The target was a YdhG-like domain-containing protein, and the binder was an antibody Fv made of a heavy and a light variable domain.

Target sequence: MNKESVAKTIDEYIARFPDEIAIRLQKVRETIRGVAPDAEEGISYQIPVFKLHGPMVYFAGYRTHIGFYPTSSGIERFKEELSEFKIGRGTVRFPLNKEIPYDLIARITAFRYAENIAKKKQ

Starting design: VH: QVQLVQSGAEVKKPGSSVKVSCKASGYTFTDYVISWVRQAPGQGLEYLGIIIPLDDLANYNEKFKGRVTITADKSTSTAYMELSSLRSEDTAVYYCARDAPFGDGSDDGDYVWGQGTMVTVSS VL: DVVMTQSPLSLPVTLGQPASISCRSSQSLTDLWGYSYLYWFQQRPGQSPRRLIYEASNLDSGVPDRFSGSGSGTDFTLKISRVEAEDVGVYYCMQHLHSPFTFGQGTKLEIK

Predicted structure:
Amino acid sequence: MNKESVAKTIDEYIARFPDEIAIRLQKVRETIRGVAPDAEEGISYQIPVFKLHGPMVYFAGYRTHIGFYPTSSGIERFKEELSEFKIGRGTVRFPLNKEIPYDLIARITAFRYAENIAKKKQ
Amino acid sequence: QVQLVQSGAEVKKPGSSVKVSCKASGYTFTDYVISWVRQAPGQGLEYLGIIIPLDDLANYNEKFKGRVTITADKSTSTAYMELSSLRSEDTAVYYCARDAPFGDGSDDGDYVWGQGTMVTVSS
Amino acid sequence: DVVMTQSPLSLPVTLGQPASISCRSSQSLTDLWGYSYLYWFQQRPGQSPRRLIYEASNLDSGVPDRFSGSGSGTDFTLKISRVEAEDVGVYYCMQHLHSPFTFGQGTKLEIK
């Protein structure tokens, strides 16, 4: 957890975490990047974001979980598969005491990627 | 019907603190970002910061760093903004506003303002 | 901080005539894929602000279609095709891409 300065890059953000959390955050980042290589990565609201015609997905590290923020449509589309996790309208928590579901993150990201591409061409 | 109801007007002395409440209703409190904005008399709008209630993640305008604290109580669906070391320049109407769901782009009807709380700082 | 500059600051308009408000930012508000992080708000006398426009050009429900928004990059415009008495108030643009979020100075629309 960073108390003093805002990270300017996802590299800087991840570097501020303990190694066991940082490894998972880096794998989340790489999972998203692999699905959406032309999305712009950065920091918004002091947490990692991938943008493609507006926000596509955010993610964040916390002491006990990873927050994943694929928007309300991403949550709703995958609601059944997310039923074991704590969810909000546009948010889901993946506990660190369980394996992070990277395949699910990839599929949700692919859905969000397709949605934002469709909005761009309108 | 989405509502943000703020606490009543306050008159404060310089050097003291004020804590404004913002009670949300008509939606799931933890789904949306709450923003805090102020407006000095006869002046424009100035952003103070936000909170993401689900994760208790607050973000502040650096201009107010060290004097502003934004918190949320999920059990009462209430956000709070506390401003310390008050000066006469802090006299303003303080607004809370619901912004987009965190993680979403903004959509129709997402942005809703509270009624405002007048804070007057005078000796 | 991103500076948001509105023009004009005072806008007297005859009922039924068009009005146009410019908002210019010191940094681009449009991402590489064309999304613009710009809101327009209306504040009627004695009231809280109300959002009119999101993503630079999308109208919120309940906003009359005589309002329109346009622009990208650093230059944005709010237009009212036919000003009505209820449009009196102060109009603000706001950027929400760069932290901290910032507003323009406001444009006071009055009926002459």
């Amino acid at each position: 957890m960073n108390k003093e300065s805002v990270a300017k890059t996802i590299d800087e953000y991840i570097a501020r975490f303990p190694d066991e959390i940082a490894i998972r955050l880096q794998k989340v980042r790489e999972t998203i990047r692999g699905v959406a290589p032309d999305a712009e990565e950065g920091i918004s609201y002091q947490i990692p974001v991938f943008k493609l015609h507006g926000p596509m997905v955010y993610f964040a590290g916390y002491r006990t979980h990873i927050g994943f923020y694929p928007t309300s449509s991403g949550i709703e589309r995958f609601k059944e598969e997310l039923s074991e996790f704590k969810i909000g309208r546009g948010t889901v928590r993946f506990p660190l005491n369980k394996e992070i579901p990277y395949d699910l993150i990839a599929r949700i990201t692919a859905f969000r990627y397709a949605e934002n591409i469709a909005k761009k061409k309108q | 019907q989405v509502q943000l109801v703020q606490s009543g007007a306050e008159v404060k002395k310089p050097g003291s603190s004020v804590k404004v409440s913002c009670k949300a209703s008509g939606y799931t409190f933890t789904d949306y970002v709450i923003s805090w904005v102020r407006q000095a008399p006869g002046q424009g709008l100035e952003y103070l910061g936000i909170i993401i209630p689900l994760d208790d993640l607050a973000n502040y305008n650096e201009k107010f760093k060290g004097r502003v604290t934004i918190t949320a109580d999920k059990s009462t669906s209430t956000a709070y903004m506390e401003l310390s070391s008050l000066r006469s320049e802090d006299t303003a109407v303080y607004y809370c506003a619901r912004d987009a769901p965190f993680g979403d782009g903004s959509d129709d009807g997402d942005y809703v303002w509270g009624q405002g709380t007048m804070v007057t700082v005078s000796s | 901080d991103v500076v948001m500059t509105q023009s004009p600051l005072s806008l007297p308009v005859t009922l039924g005539q068009p009005a146009s408000i410019s908002c210019r930012s010191s940094q681009s508000l449009t991402d590489l894929w064309g999304y613009s992080y710009l809101y327009w708000f209306q504040q009627r006398p004695g009231q809280s602000p109300r959002r009119l426009i999101y993503e630079a050009s999308n109208l919120d429900s309940g906003v009359p279609d005589r309002f329109s928004g346009s622009g990208s990059g650093t230059d944005f415009t709010l237009k009212i095709s036919r000003v009505e008495a209820e449009d009196v108030g102060v109009y603000y643009c706001m950027q929400h891409l760069h932290s901290p979020f910032t507003f323009g100075q406001g444009t006071k629309l009055e009926i002459k």

The site lay mostly on strands and loops of the target. The heavy chain met an aromatic and hydrophobic patch formed by target Tyr45, Ile47, Tyr58, Tyr62 and Tyr69, along with the positively charged Arg89 and Arg93. The light chain gathered mainly around the target loop of His53, Gly54 and Pro55.

All structures and binding outcomes described here came from computation, and none was measured. Residues are numbered sequentially along each chain, without an antibody numbering scheme.

## Mutant 1: heavy 55 and light 31

This mutant carried heavy Asp55Tyr and light Asp31Glu; predicted binding was diminished relative to the start. Heavy Asp55, in CDR-H2, had formed a salt bridge with target Arg93 and hydrogen bonds to target Tyr62 and Tyr69. Light Asp31, in CDR-L1, had hydrogen-bonded to the backbone of target Gly54.

The mutant could not be placed reliably, so its contacts were unknown. Tyrosine lacks the charge for a salt bridge, and a longer acid might overshoot a backbone partner, so either replacement could have contributed. Neither was kept.

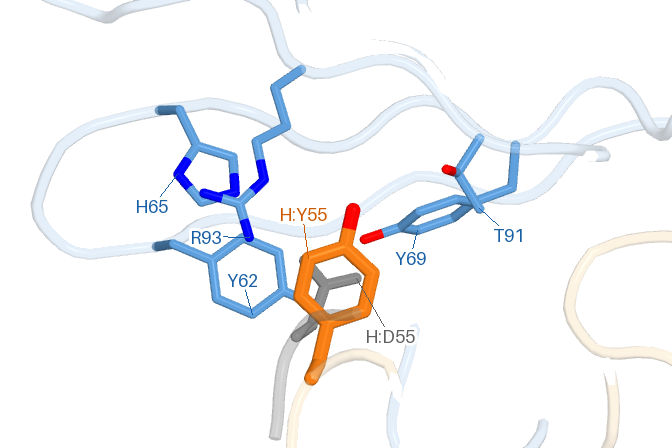
Heavy Asp55Tyr, with the old side chain in gray, the new one in orange, and target Tyr62, His65, Tyr69, Thr91 and Arg93 in blue. The close-ups each come from a single predicted structure, whose polar contacts are dashed; the description keeps to bonds found in a majority of the models.

## Mutant 2: heavy 55

With heavy Asp55Glu in place, predicted binding was far stronger than for the starting design. Glutamate retained the salt bridge with target Arg93, the hydrogen bond to Tyr69 and the packing against Tyr62. It exchanged the hydrogen bond to target Tyr62 for one to His65, and now also rested against Tyr69.

The extra methylene probably let the same negative charge reach a better position among these partners. Elsewhere, heavy Ile52 gained contact with target Tyr45, while heavy Phe102 left target Tyr58. This became the best design so far.

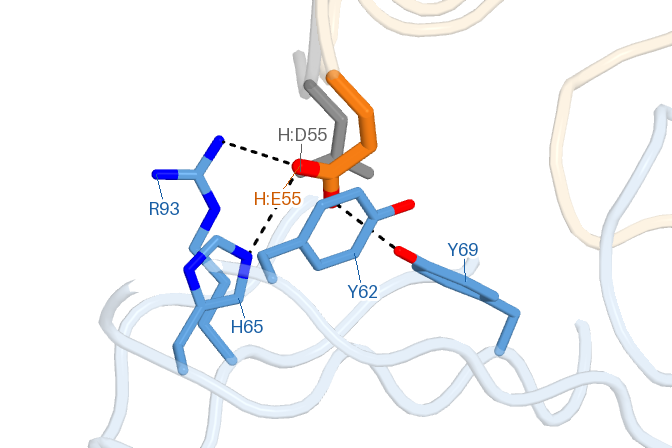
Heavy Asp55Glu among target Tyr62, His65, Tyr69 and Arg93.

## Mutant 3: light 35

Relative to the best design so far, light Tyr35Asn was predicted to bind worse. The CDR-L1 tyrosine had lain against target His53 and Gly54, which the smaller asparagine only grazed. Light Asp31 and Trp33 also lost their hydrogen bonds to that target loop, suggesting that the ring helped hold its neighbours in position. The tyrosine stayed.

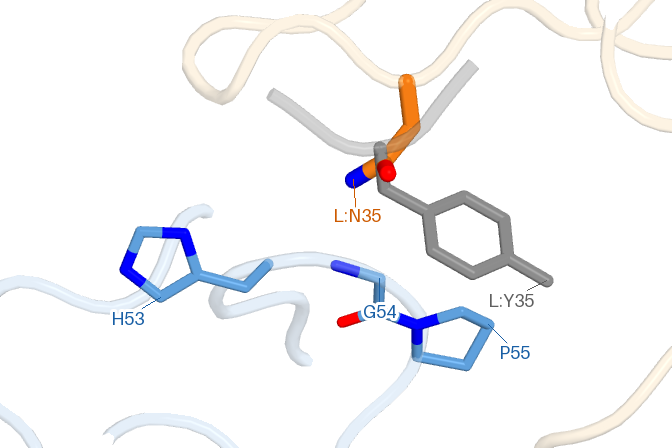
Light Tyr35Asn beside target His53, Gly54 and Pro55.

## Mutant 4: heavy 57 and light 35

Modelled binding by the mutant combining heavy Leu57Lys and light Tyr35Asn trailed far behind that of the best design so far. Heavy Leu57, in CDR-H2, had only brushed target Tyr45, Gln46, Ile47 and Tyr62, while light Tyr35 had covered target His53 and Gly54. No dependable complex emerged.

Because the asparagine alone had cost less, the lysine appeared to add a penalty, perhaps by bringing a charge close to a largely hydrophobic surface.

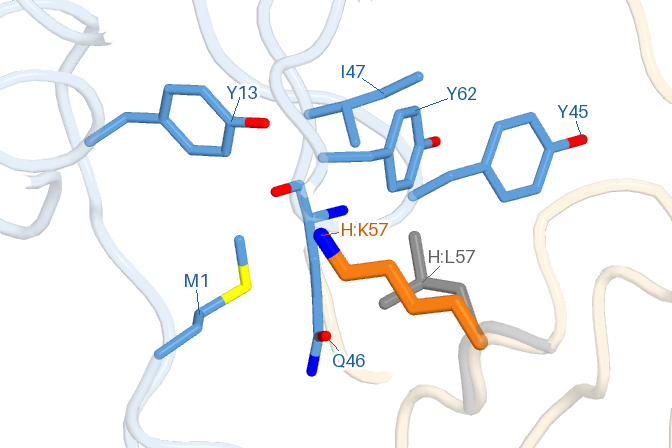
Heavy Leu57Lys laid onto the earlier design's pose, near target Tyr45, Gln46, Ile47 and Tyr62.

## Mutant 5: light 32 and 101

Once light Leu32Lys and light Phe101Pro were made, the predicted interaction was severely undermined. Lysine touched target Glu40 as leucine had, but formed no salt bridge despite the opposite charges. In CDR-L3, proline gave up the phenylalanine's packing against target Tyr45. Light Trp33 also lost its backbone hydrogen bond to target His53.

Removing an aromatic contact while constraining the backbone with proline was a plausible cause, although the two replacements were not tested separately. Both were dropped.

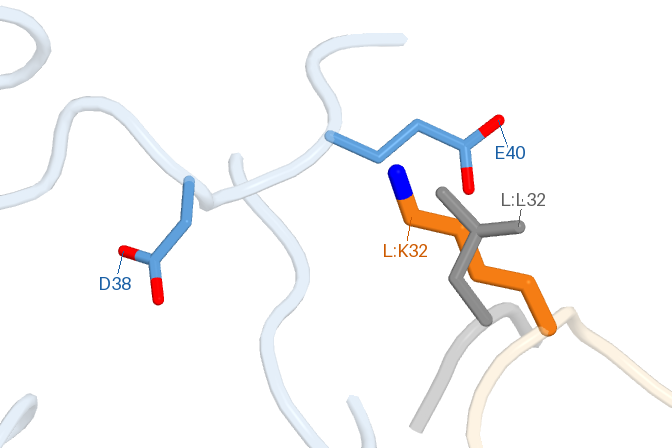
Light Leu32Lys near target Asp38 and Glu40.

## Mutant 6: heavy 33 and light 32

This mutant carried heavy Val33Gly and light Leu32Asn; predicted binding was enhanced. The valine, in CDR-H1, had touched target Tyr45 and the leucine target Glu40, yet neither new residue made a lasting contact.

The surroundings changed as well. Heavy Pro101 switched from target Arg89 to Tyr45, heavy Asp31 and Tyr32 gained contacts with target Arg89, and CDR-H3 lost hydrogen bonds to target Thr71 and Ser72. Glycine may have made room for the loops to resettle, but the contacts did not clearly explain the gain, and neither replacement could be credited alone. Both joined heavy Glu55 in the best design so far.

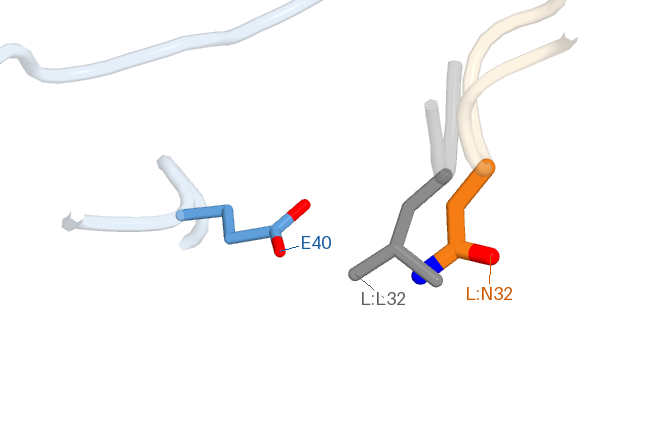
Light Leu32Asn beside target Glu40.

## Mutant 7: heavy 55

With heavy Glu55Tyr in place, computed binding was far weaker than for the best design so far. Glutamate had paired with target Arg93 and hydrogen-bonded to target His65 and Tyr69, whereas the mutant had no trustworthy placement. A bulky, neutral ring probably could not substitute for the carboxylate, a reading that also fitted mutant 1.

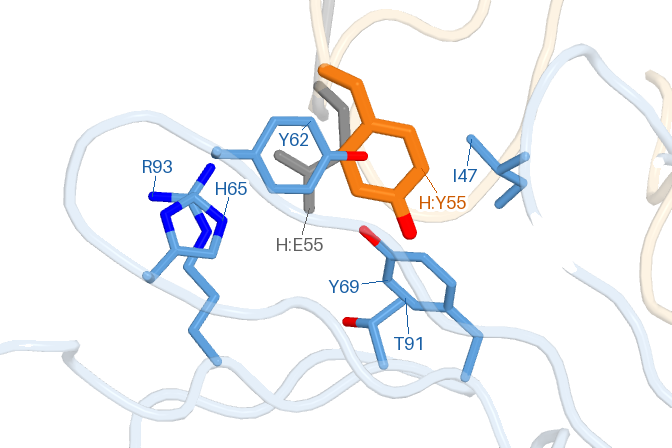
Heavy Glu55Tyr overlaid on the earlier design's pose, among target Tyr62, His65, Tyr69 and Arg93.

## Mutant 8: light 35

Relative to the best design so far, light Tyr35Leu was expected to bind much worse. Tyrosine had packed against target His53 and Gly54 and made a backbone hydrogen bond to His53. Leucine held no stable contact, and the antibody shifted, losing even the hydrogen bond from heavy Tyr32 to target Arg89. Hydrophobicity alone seemed insufficient here, perhaps because a flat ring fits this loop better than a branched chain.

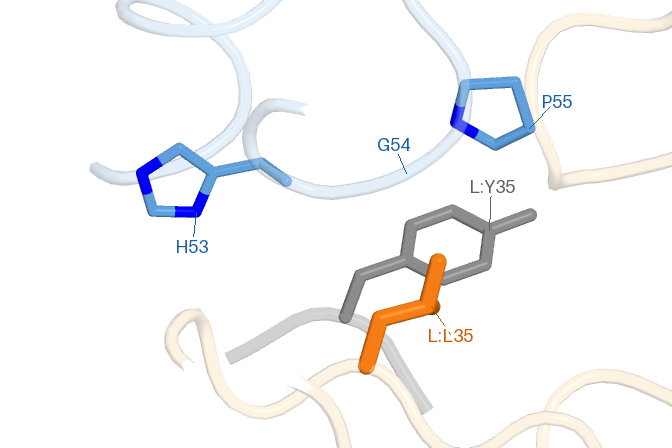
Light Tyr35Leu next to target His53, Gly54 and Pro55.

## Mutant 9: heavy 102

Predicted binding by the heavy Phe102Ile mutant fell far short of the best design so far. This CDR-H3 phenylalanine had nestled against target Ile47, Tyr58 and Tyr69. Isoleucine kept target Ile47 and Tyr69 but touched Tyr45 in place of Tyr58, while heavy Ile52 and Pro101 both lost contact with target Tyr45. The smaller side chain probably filled the patch less well and disturbed the packing around it.

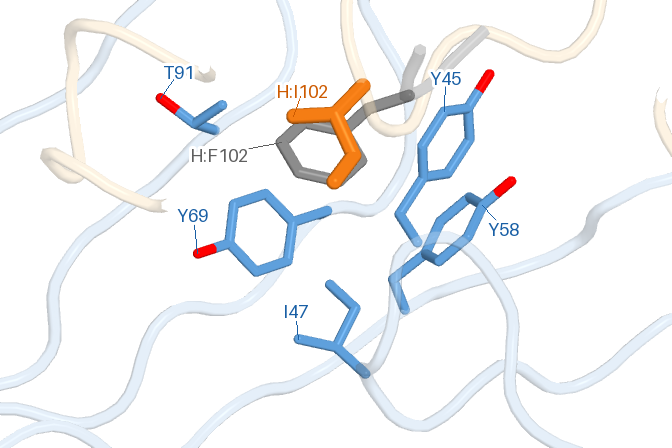
Heavy Phe102Ile among target Tyr45, Ile47, Tyr58 and Tyr69.

## Mutant 10: heavy 50

Once heavy Ile50Val was made, the modelled interaction remained about as strong as in the best design so far. Valine, one carbon smaller, still packed against target Tyr45 from CDR-H2, which suggested some tolerance in size. Nearby, heavy Ile52 lost its contact with that tyrosine, while light Trp33 gained one with target Ile117. With no clear advantage, the replacement was not carried forward.

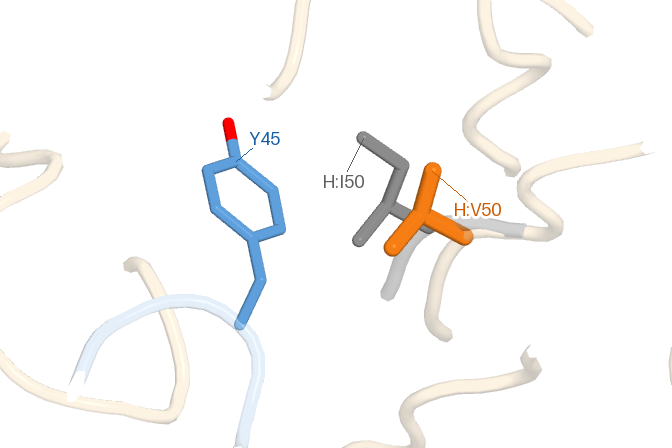
Heavy Ile50Val beside target Tyr45.

## Mutant 11: heavy 57 and 103

This mutant carried heavy Leu57Lys and heavy Gly103Glu; predicted binding was greatly diminished. The leucine had skimmed target Tyr45, Gln46 and Ile47, and the CDR-H3 glycine target Pro55, Tyr58 and Thr71. No reliable bound arrangement was found, and losing such faint contacts hardly explained that. One or both positions may have had little room for a long, charged side chain.

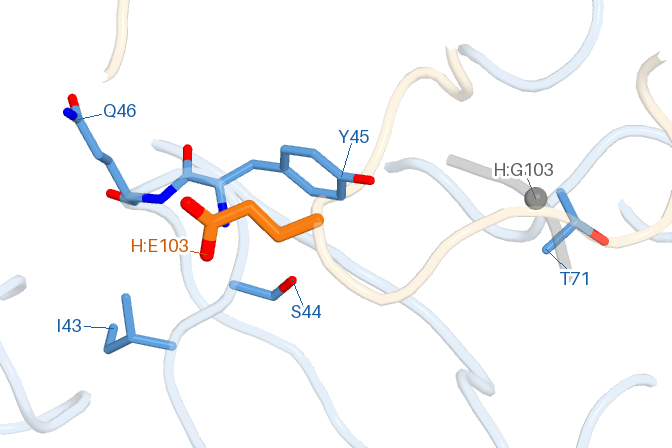
Heavy Gly103Glu laid onto the earlier design's pose, near target Ile43, Ser44, Tyr45, Gln46 and Thr71.

## Mutant 12: light 35

With light Tyr35Asn in place, now alongside heavy Gly33 and light Asn32, predicted binding was far weaker than for the best design so far. The ring that had covered target His53 and Gly54 was gone, and the complex could not be modelled with confidence. The penalty exceeded that in mutant 3, suggesting that this background depended more on the tyrosine.

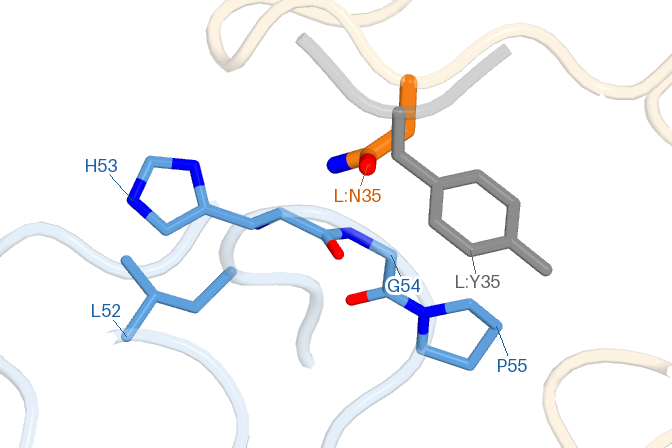
Light Tyr35Asn with target Leu52, His53, Gly54 and Pro55.

## Mutant 13: light 37

Relative to the best design so far, light Tyr37Thr was predicted to bind much worse. This CDR-L1 tyrosine had rested on target Pro55, and the mutant's placement was uncertain. Aromatic rings often pack well against proline, and threonine was probably too short to offer a similar surface.

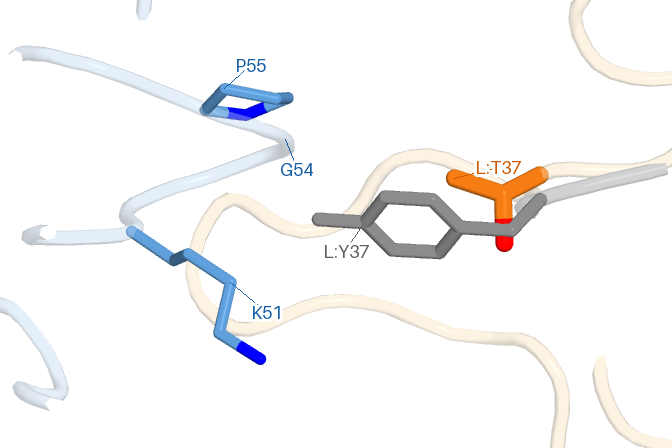
Light Tyr37Thr overlaid on the earlier design's pose, near target Lys51, Gly54 and Pro55.

## Mutant 14: light 35 and 55

Computed binding by the mutant with light Tyr35Glu and light Glu55Tyr lagged far behind that of the best design so far. Light Glu35 still touched target His53 and Gly54 and added a salt bridge with target Lys120. In CDR-L2, light Tyr55 packed against target Pro55, giving up the glutamate's hydrogen bond to target His53.

Light Asp31 also lost its hydrogen bonds to the target loop's backbone. The new contacts apparently did not compensate for the disrupted network, though the share of each replacement was unknown.

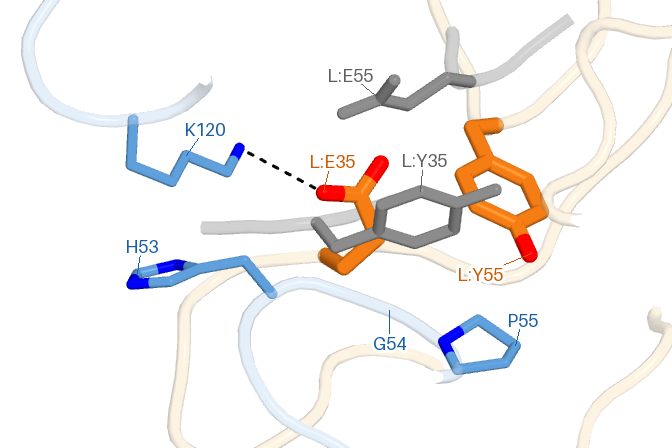
Light Tyr35Glu and light Glu55Tyr around target His53, Gly54, Pro55 and Lys120.

## Mutant 15: heavy 55 and 102

Once heavy Glu55Arg and heavy Phe102Glu were made, the predicted interaction was sharply weakened, and no credible complex was obtained. Arginine put a positive charge where glutamate had paired with target Arg93. The new glutamate put a negative one where phenylalanine had packed against target Ile47, Tyr58 and Tyr69. Repulsion and the cost of burying a charge were both plausible explanations.

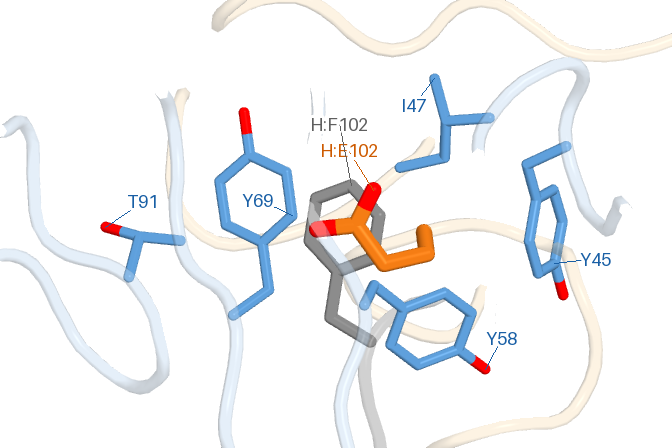
Heavy Phe102Glu laid onto the earlier design's pose, among target Tyr45, Ile47, Tyr58 and Tyr69.

## Mutant 16: heavy 107 and light 31

This mutant carried heavy Asp107Ser and light Asp31Tyr; predicted binding was much reduced. Heavy Asp107, in CDR-H3, had held target Arg89 through a salt bridge and a backbone hydrogen bond. Light Asp31 had hydrogen-bonded to the backbone of target His53 and Gly54.

The mutant could not be positioned with any certainty. Serine removed a charge and tyrosine replaced a compact hydrogen-bond acceptor with a large ring, so either might have been responsible.

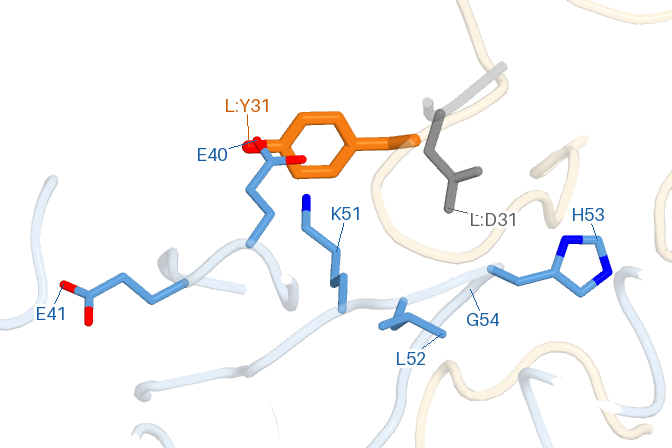
Light Asp31Tyr overlaid on the earlier design's pose, near target Glu40, Lys51, His53 and Gly54.

## The overall best design

Mutant 6 was the best overall, with predicted binding far stronger than at the start. It carried heavy Val33Gly, heavy Asp55Glu and light Leu32Asn, and its interface was modelled with confidence.

Final design: VH: QVQLVQSGAEVKKPGSSVKVSCKASGYTFTDYGISWVRQAPGQGLEYLGIIIPLEDLANYNEKFKGRVTITADKSTSTAYMELSSLRSEDTAVYYCARDAPFGDGSDDGDYVWGQGTMVTVSS VL: DVVMTQSPLSLPVTLGQPASISCRSSQSLTDNWGYSYLYWFQQRPGQSPRRLIYEASNLDSGVPDRFSGSGSGTDFTLKISRVEAEDVGVYYCMQHLHSPFTFGQGTKLEIK

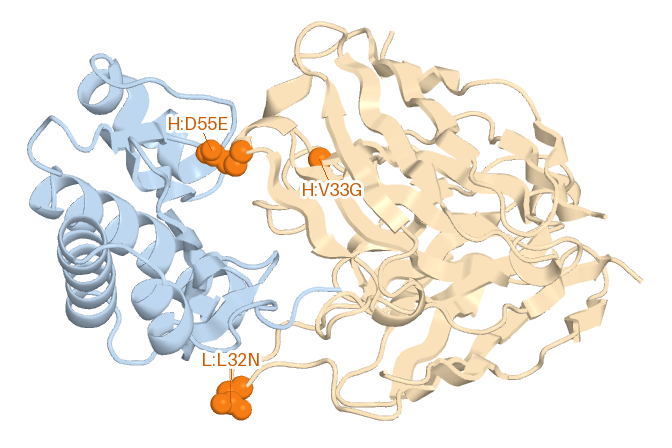
The whole final complex, with the target in pale blue, the binder in pale orange and the side chains that differ from the start as orange spheres.

## What the predictions favored

On the heavy chain, the predictions favored glutamate at position 55, reaching target Arg93, His65 and Tyr69, and an aromatic ring at 102 against target Ile47, Tyr58 and Tyr69. Heavy position 50 accepted either isoleucine or valine against target Tyr45. Heavy Asp31, Tyr32, Asp107 and Asp108 surrounded target Arg89, although none was tested alone.

On the light chain, they favored tyrosines at 35 and 37 against the target loop from His53 to Pro55, supported in the model by hydrogen bonds from light Asp31 and Glu55 and broad packing by light Trp33. Heavy Gly33 and light Asn32 were favored as a pair.

The predictions argued against tyrosine at heavy 55 and against smaller, non-aromatic residues at heavy 102, light 35 or light 37. With less certainty, because the replacements came in pairs, they also disfavored positive charge at heavy 55 or 57, glutamate at heavy 102 or 103, proline at light 101, and removal of the acids at heavy 107, light 31 and light 55.